A phenylalanine near the end of a helix stands out at this site on ThiS, a thiamine biosynthesis protein from Capnocytophaga. The binder is an antibody Fv. All structures and binding outcomes here are computational estimates, and none has been measured.

Target: MEITINNQSVHFEKQPLLEELVLSFTSGKINGIAVALNGKVIAKEQWTATLVNTSDNVLIITATQGG

Starting design: VH: QVQLPESGPRLVKPSETLSLTCSVSGESINGRLTGWTWIRQHPGKGLEWIGNIYRIGMILYSPSLKTRLTISIDTSKNQFYLRLNSATAADTAVYYCARLSYKKLGGDYDGEAIDVWGQGTTVTVSS VL: DIVMTQSPLSLPVTPGEPASISCRSSQSYNDYGGPLDPDWYLQKPGQSPQLLIYLTSTRASGVPDRFSGSGSGTYFTLKISRVEAEDVGVYYCMQNDLTLYTFGQGTKVEIK

Modelled complex:
Amino acid sequence: MEITINNQSVHFEKQPLLEELVLSFTSGKINGIAVALNGKVIAKEQWTATLVNTSDNVLIITATQGG
Amino acid sequence: QVQLPESGPRLVKPSETLSLTCSVSGESINGRLTGWTWIRQHPGKGLEWIGNIYRIGMILYSPSLKTRLTISIDTSKNQFYLRLNSATAADTAVYYCARLSYKKLGGDYDGEAIDVWGQGTTVTVSS
Amino acid sequence: DIVMTQSPLSLPVTPGEPASISCRSSQSYNDYGGPLDPDWYLQKPGQSPQLLIYLTSTRASGVPDRFSGSGSGTYFTLKISRVEAEDVGVYYCMQNDLTLYTFGQGTKVEIK
Repeated sequence: MEITINNQSVHFEKQPLLEELVLSFTSGKINGIAVALNGKVIAKEQWTATLVNTSDNVLIITATQGG
Repeated sequence: QVQLPESGPRLVKPSETLSLTCSVSGESINGRLTGWTWIRQHPGKGLEWIGNIYRIGMILYSPSLKTRLTISIDTSKNQFYLRLNSATAADTAVYYCARLSYKKLGGDYDGEAIDVWGQGTTVTVSS
Repeated sequence: DIVMTQSPLSLPVTPGEPASISCRSSQSYNDYGGPLDPDWYLQKPGQSPQLLIYLTSTRASGVPDRFSGSGSGTYFTLKISRVEAEDVGVYYCMQNDLTLYTFGQGTKVEIK
């Protein structure tokens, strides 16, 4: 299945829950991260209950950016 | 007890493909929130990261190797693989496979670490 | 890309001495704008690397408390309060980021 994460197309063999996708993409560094799925922010408490589907658009943003 | 033996040809000719297998034992490669990684060490040199594959099939490649590199996983055999095309003498190294585990701090995930390493296998690229 | 630079590259020690190894990064933030949190690995002679410290300061399971990690920003330190003969080997710091895992060059600790 193919999904977009931060404007990059990413292939997955198995349909992930949002938590697993975010952990894999961020190498487990989730403090200070906000996640939007198809333009809607998903609260951290809901990541374990949110499935990601083919062609979904995931945006992972930090609260602190820049140097 | 998790073990990660590496296997494959010890001698590879220049321009040929370097191919290695990591056989995971003591744990399912398809279980829980884990990732799998390849790392190499050139003679007399330090460690160099090659790439990661996660059980959901997401793959990260070292930018310096990306154009020649394929990492894959076979959950039915409990193995993951390294292929490096167009090998040169500069690819001579000890190759390690290893496990990535997510780490918690204060109840939340706050990173990952390479916590189980294979014994390493030496690959020489020479005519 | 983040570059990790270790110092010193060679560290001869006497057993019972303290030892300190530094790791300096080329920037203070990762791809998500957060702080760096390097790991430390030890490769004993003839062995595979092993995890010592992760997330800057957390000791891995089974690592003696004479090992400690600290630091922030661009400067990180591994300290051994009293070096033992079994501590010889090459120490590596490592920082991972979205697309790159970067090891320092290694610091060889040996008995003088």

Numbering runs sequentially along each chain, without an antibody scheme. The starting design is the current lead until another outperforms it.

## Light-chain 34

Affinity annotation for light-chain G to L at position 34: no predicted departure from the current lead. This CDR-L1 glycine has no steady target contact. Leucine reaches target I33, but light-chain Y32 loses target T26, so the changes may offset each other.

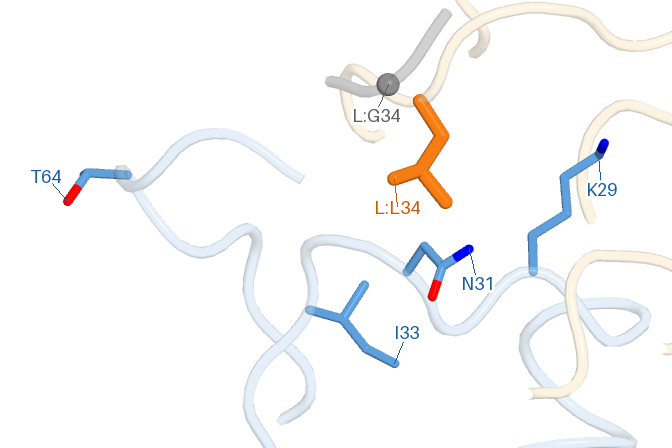
Light-chain G to L at position 34 near target K29 and I33, with the old side chain gray, the new one orange and target residues blue. Each close-up shows one of several predicted models, with close polar atoms joined by dashes; the description keeps to bonds found in a majority of the models.

## Heavy-chain 54

With heavy-chain Y to L at position 54 installed, the design is predicted to be an inferior binder. Both residues rest against target S24 from CDR-H2, but light-chain Y101 loses its hydrogen bond to target S27. The ring may help support that neighbouring contact.

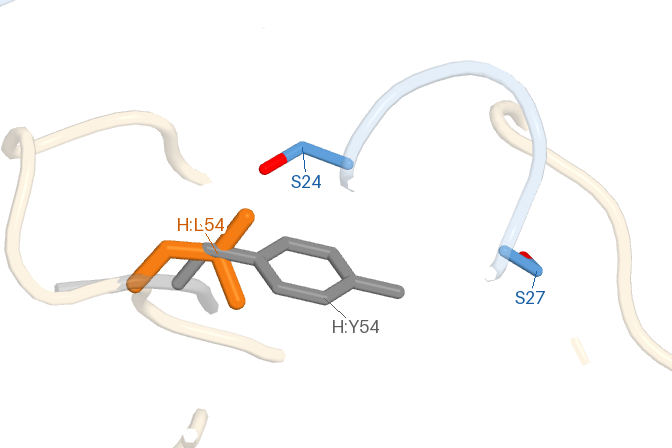
Heavy-chain Y to L at position 54, with target S24 and S27.

## Light-chain 98

I'd call light-chain L to A at position 98 neutral for predicted binding. Leucine in CDR-L3 leans on target F25, whereas alanine only grazes F25 and S27. This hydrophobic contact appears dispensable.

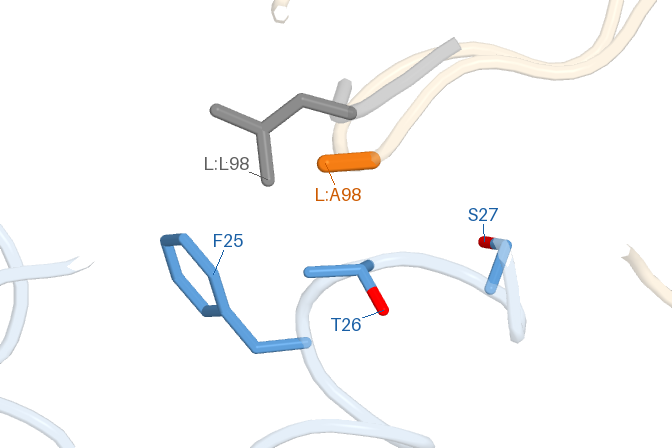
Light-chain L to A at position 98, with target F25, T26 and S27.

## Heavy-chain 55 and light-chain 100

Heavy-chain R to H at position 55 accompanies light-chain L to I at position 100, and predicted affinity holds steady. Histidine still touches target E20, giving up arginine's salt bridge there but also its like-charge encounter with target K14, plausibly an even trade. Neither residue at light-chain 100 engages the target.

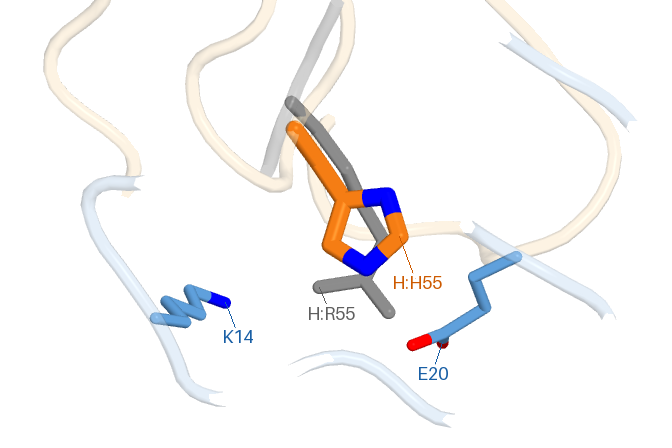
Heavy-chain R to H at position 55, with target K14 and E20.

## Heavy-chain 58

Affinity annotation for heavy-chain M to F at position 58: a large predicted improvement. Methionine in CDR-H2 meets target S24 and F25. Phenylalanine keeps these and adds V10 and F12, its rigid ring probably filling the hydrophobic patch between strand and helix more completely. Heavy-chain R32 also gains a salt bridge to target E20. This becomes the current lead.

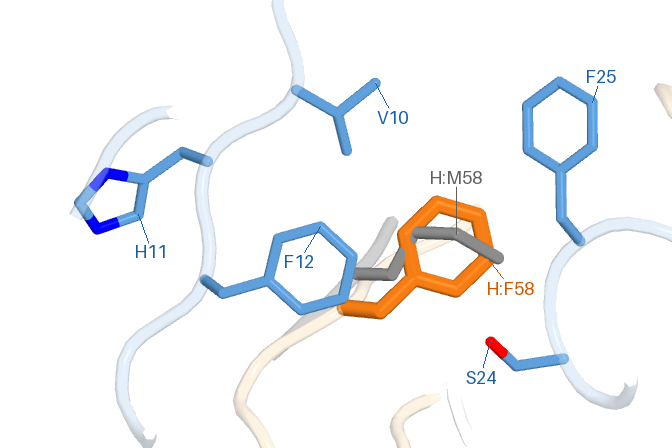
Heavy-chain M to F at position 58, with target V10, F12, S24 and F25.

## Heavy-chain 108, light-chain 32 and 96

With heavy-chain D to E at position 108, light-chain Y to F at position 32 and light-chain N to S at position 96 installed, the design is predicted to be a superior binder. The longer glutamate keeps the salt bridge to target K44, reaches I30 and hydrogen-bonds to the N31 backbone. Phenylalanine trades a hydrogen bond to target T26 for contact with F25 and I60. Serine hydrogen-bonds to target K29, which asparagine only brushes. Credit cannot be divided, and all three carry forward.

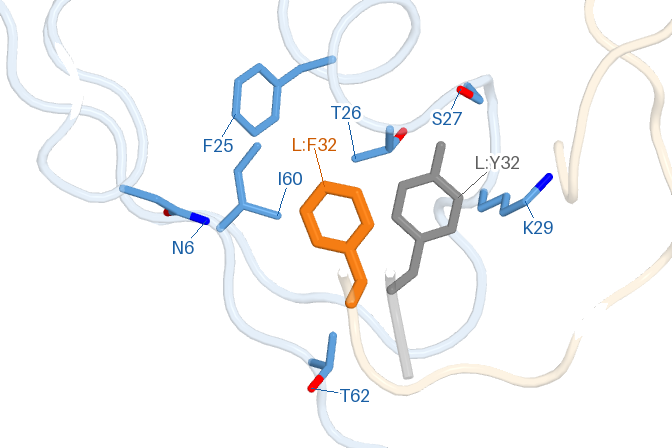
Light-chain Y to F at position 32, with target F25, T26, K29 and I60.

## Heavy-chain 59 and 102, light-chain 32

I'd call heavy-chain I to T at position 59, heavy-chain Y to F at position 102 and light-chain F to N at position 32 a losing combination for predicted binding. Position 59 makes no steady contact either way. Without its hydroxyl, 102 loses a hydrogen bond to the target S24 backbone, while asparagine abandons target F25, T26 and I60. Either loss could matter.

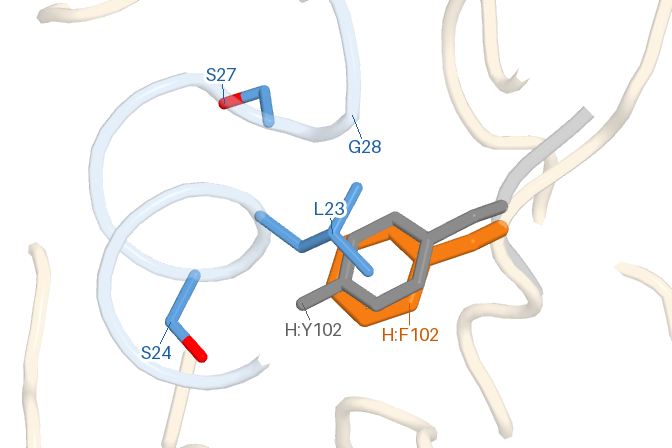
Heavy-chain Y to F at position 102, with target L23, S24, S27 and G28.

## Heavy-chain 58 and 111

Heavy-chain F to G at position 58 accompanies heavy-chain G to I at position 111, and predicted affinity falls sharply. The complex cannot be modelled reliably, leaving the new contacts unknown. Glycine removes the ring from the hydrophobic patch, and isoleucine may crowd the backbone hydrogen bond between CDR-H3 and target G28.

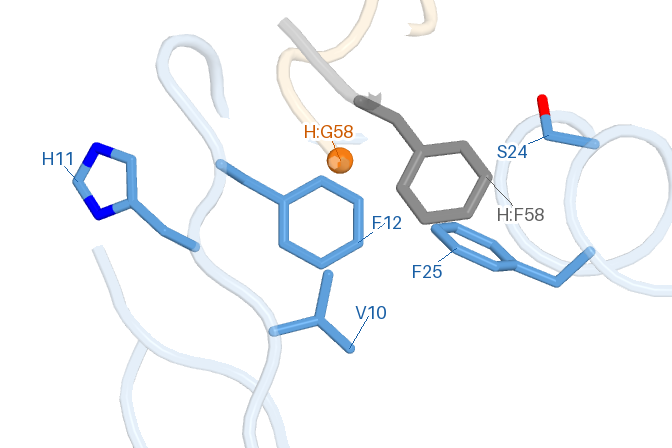
Heavy-chain F to G at position 58, with target V10, F12, S24 and F25.

## Heavy-chain 55 and light-chain 98

Affinity annotation for heavy-chain R to H at position 55 with light-chain L to A at position 98: a predicted improvement. Histidine now hydrogen-bonds to both target K14 and E20, which may suit these opposite charges better than arginine does. Alanine lets go of target F25. Both replacements appeared in neutral designs earlier, so the pairing or the changed background may matter. Both join the current lead.

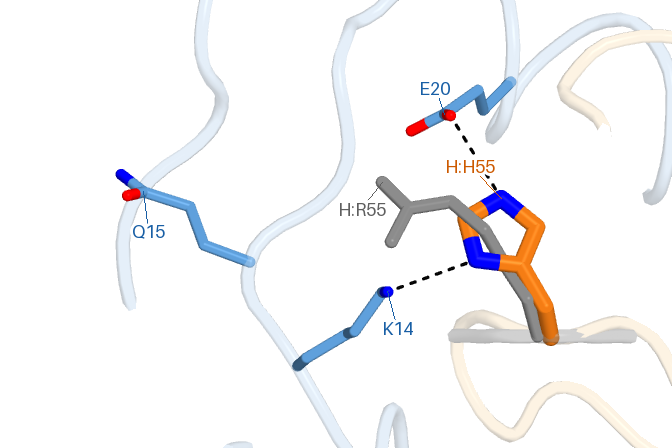
Heavy-chain R to H at position 55, with target K14, Q15 and E20.

## Heavy-chain 109

With heavy-chain Y to R at position 109 installed, the design is expected to bind less well. Tyrosine in CDR-H3 lies against target L23 and I30 and shares a backbone hydrogen bond with I30. Arginine holds no steady contact, and heavy-chain Y102 and E108 lose some of theirs. This nonpolar surface probably suits a ring better than a charge.

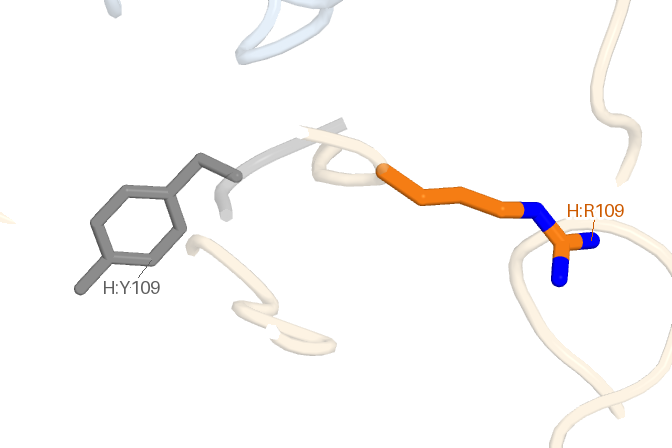
Heavy-chain Y to R at position 109, with the old binder laid onto the new pose and no target residue close enough to draw.

## Heavy-chain 112, light-chain 34 and 36

I'd call heavy-chain E to A at position 112, light-chain G to L at position 34 and light-chain L to P at position 36 a major setback for predicted binding. Alanine exchanges packing against target S27 for a backbone hydrogen bond. Where neither old light-chain residue makes steady contact, leucine skims the target and proline's backbone bonds to K29. Heavy-chain E108 loses its I30 contact and N31 hydrogen bond. Altered loop shapes may contribute, but the contacts hardly explain so large a drop.

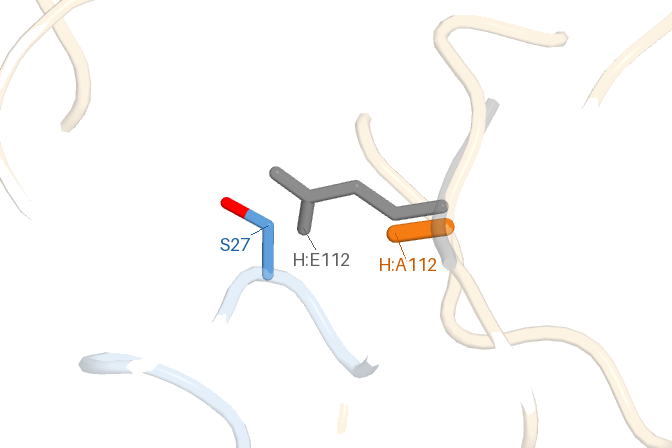
Heavy-chain E to A at position 112, with target S27.

## Light-chain 29 and 34

Light-chain Y to V at position 29 accompanies light-chain G to L at position 34, and predicted affinity is essentially unchanged. Position 29 stays out of contact, while leucine newly meets target K29 and T62. Again, extra contact here brings no evident benefit, and the current lead stays.

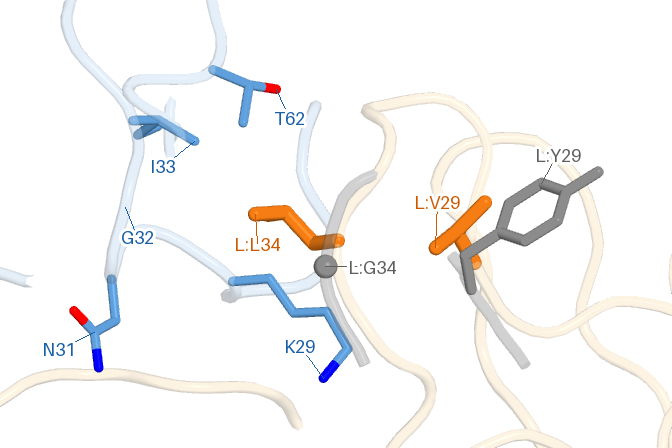
Light-chain Y to V at position 29 and G to L at position 34, with target K29, I33 and T62.

## Heavy-chain 55 and 102

Affinity annotation for heavy-chain H to R at position 55 with heavy-chain Y to F at position 102: a predicted decline. Arginine restores the salt bridge to target E20 but forfeits the hydrogen bond to K14. Phenylalanine keeps its packing yet cannot bond to the target S24 backbone. Both designs lacking this hydroxyl fare worse, though neither isolates it.

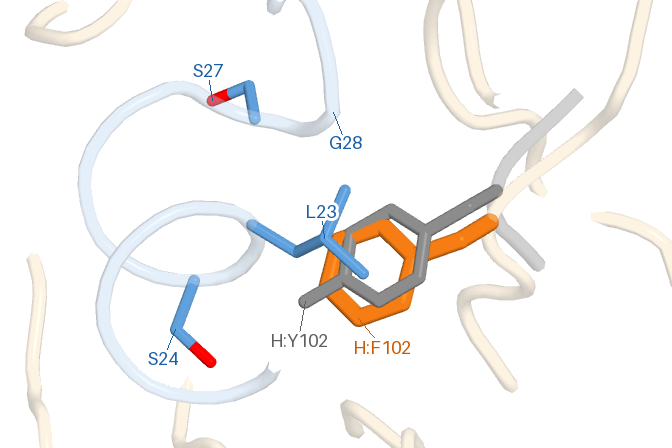
Heavy-chain Y to F at position 102, with target L23, S24, S27 and G28.

## Heavy-chain 57 and 58, light-chain 32

With heavy-chain G to E at position 57, heavy-chain F to Y at position 58 and light-chain F to Y at position 32 installed, the modelled binder is weaker. Both tyrosines preserve the ring contacts, and the light-chain one hydrogen-bonds to the target F25 backbone. Glutamate puts negative charge beside target E13, which glycine only grazes. Repulsion is a plausible cause, as is a hydroxyl in the hydrophobic patch.

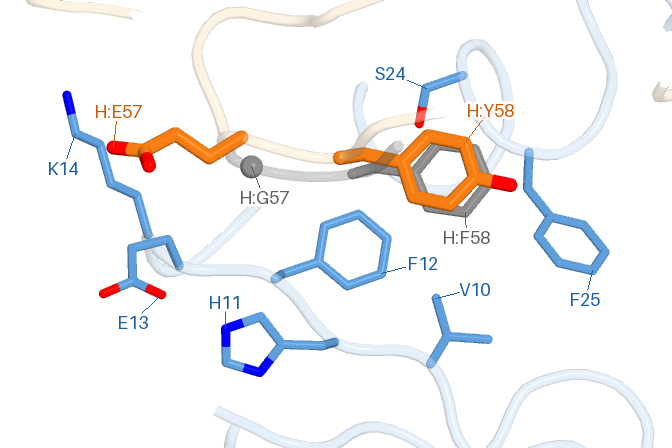
Heavy-chain G to E at position 57 and F to Y at position 58, with target V10, F12, E13 and F25.

## Heavy-chain 58 and light-chain 96

I'd call heavy-chain F to M at position 58 with light-chain S to D at position 96 a loser for predicted binding. Methionine keeps target V10, F12 and S24 but misses F25. Aspartate turns a glancing contact with target K29 into a salt bridge, which apparently fails to compensate for the missing ring.

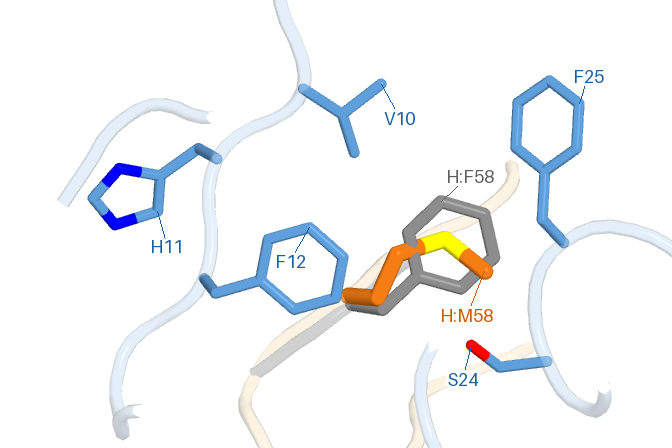
Heavy-chain F to M at position 58, with target V10, F12, S24 and F25.

## Heavy-chain 54 and 58

Heavy-chain Y to K at position 54 accompanies heavy-chain F to L at position 58, and predicted affinity falls steeply. Lysine stays against target S24 and adds a hydrogen bond to its backbone, but leucine loses F12 and F25 and scarcely reaches V10 and S24. Heavy-chain H55 and I56 also lose hydrogen bonds, suggesting that CDR-H2 sits less securely without its rings.

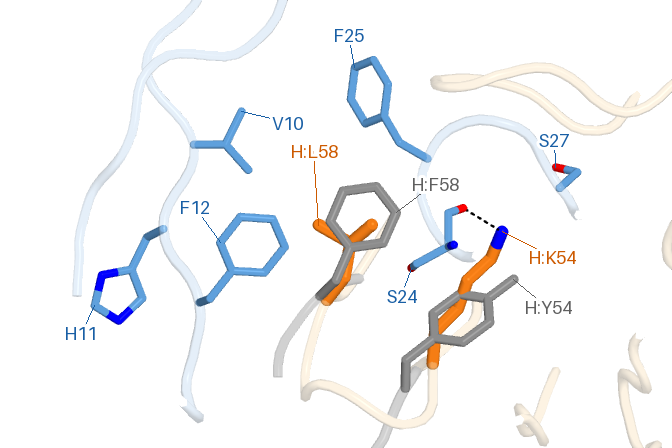
Heavy-chain Y to K at position 54 and F to L at position 58, with target V10, F12, S24 and F25.

## What this target wants

The best design carries heavy-chain H55, F58 and E108 with light-chain F32, S96 and A98. It is predicted to bind far better than the start, with a confidently modelled interface.

Final design: VH: QVQLPESGPRLVKPSETLSLTCSVSGESINGRLTGWTWIRQHPGKGLEWIGNIYHIGFILYSPSLKTRLTISIDTSKNQFYLRLNSATAADTAVYYCARLSYKKLGGEYDGEAIDVWGQGTTVTVSS VL: DIVMTQSPLSLPVTPGEPASISCRSSQSYNDFGGPLDPDWYLQKPGQSPQLLIYLTSTRASGVPDRFSGSGSGTYFTLKISRVEAEDVGVYYCMQSDATLYTFGQGTKVEIK

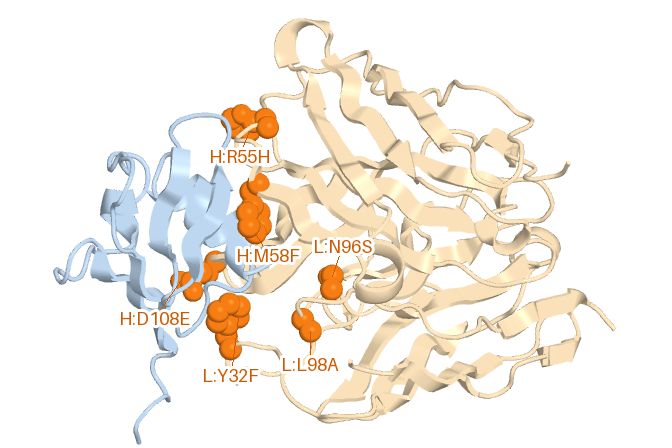
The whole final complex, with the target pale blue, the binder pale orange and side chains that differ from the start as orange spheres.

The predictions most clearly favor phenylalanine at heavy-chain 58, against target V10, F12, S24 and F25. They also favor heavy-chain tyrosines at 54, beside target S24, and at 109, over L23 and I30. Evidence from combined replacements supports heavy-chain histidine at 55 between target K14 and E20, tyrosine at 102 for the S24 backbone and glutamate at 108 for K44, plus light-chain phenylalanine at 32 against F25 and T26.

They argue against giving up these rings and, less certainly, against an acid at heavy-chain 57 or bulk at heavy-chain 111, whose backbone meets target G28. Larger side chains at light-chain 34 and 98 offer no predicted advantage.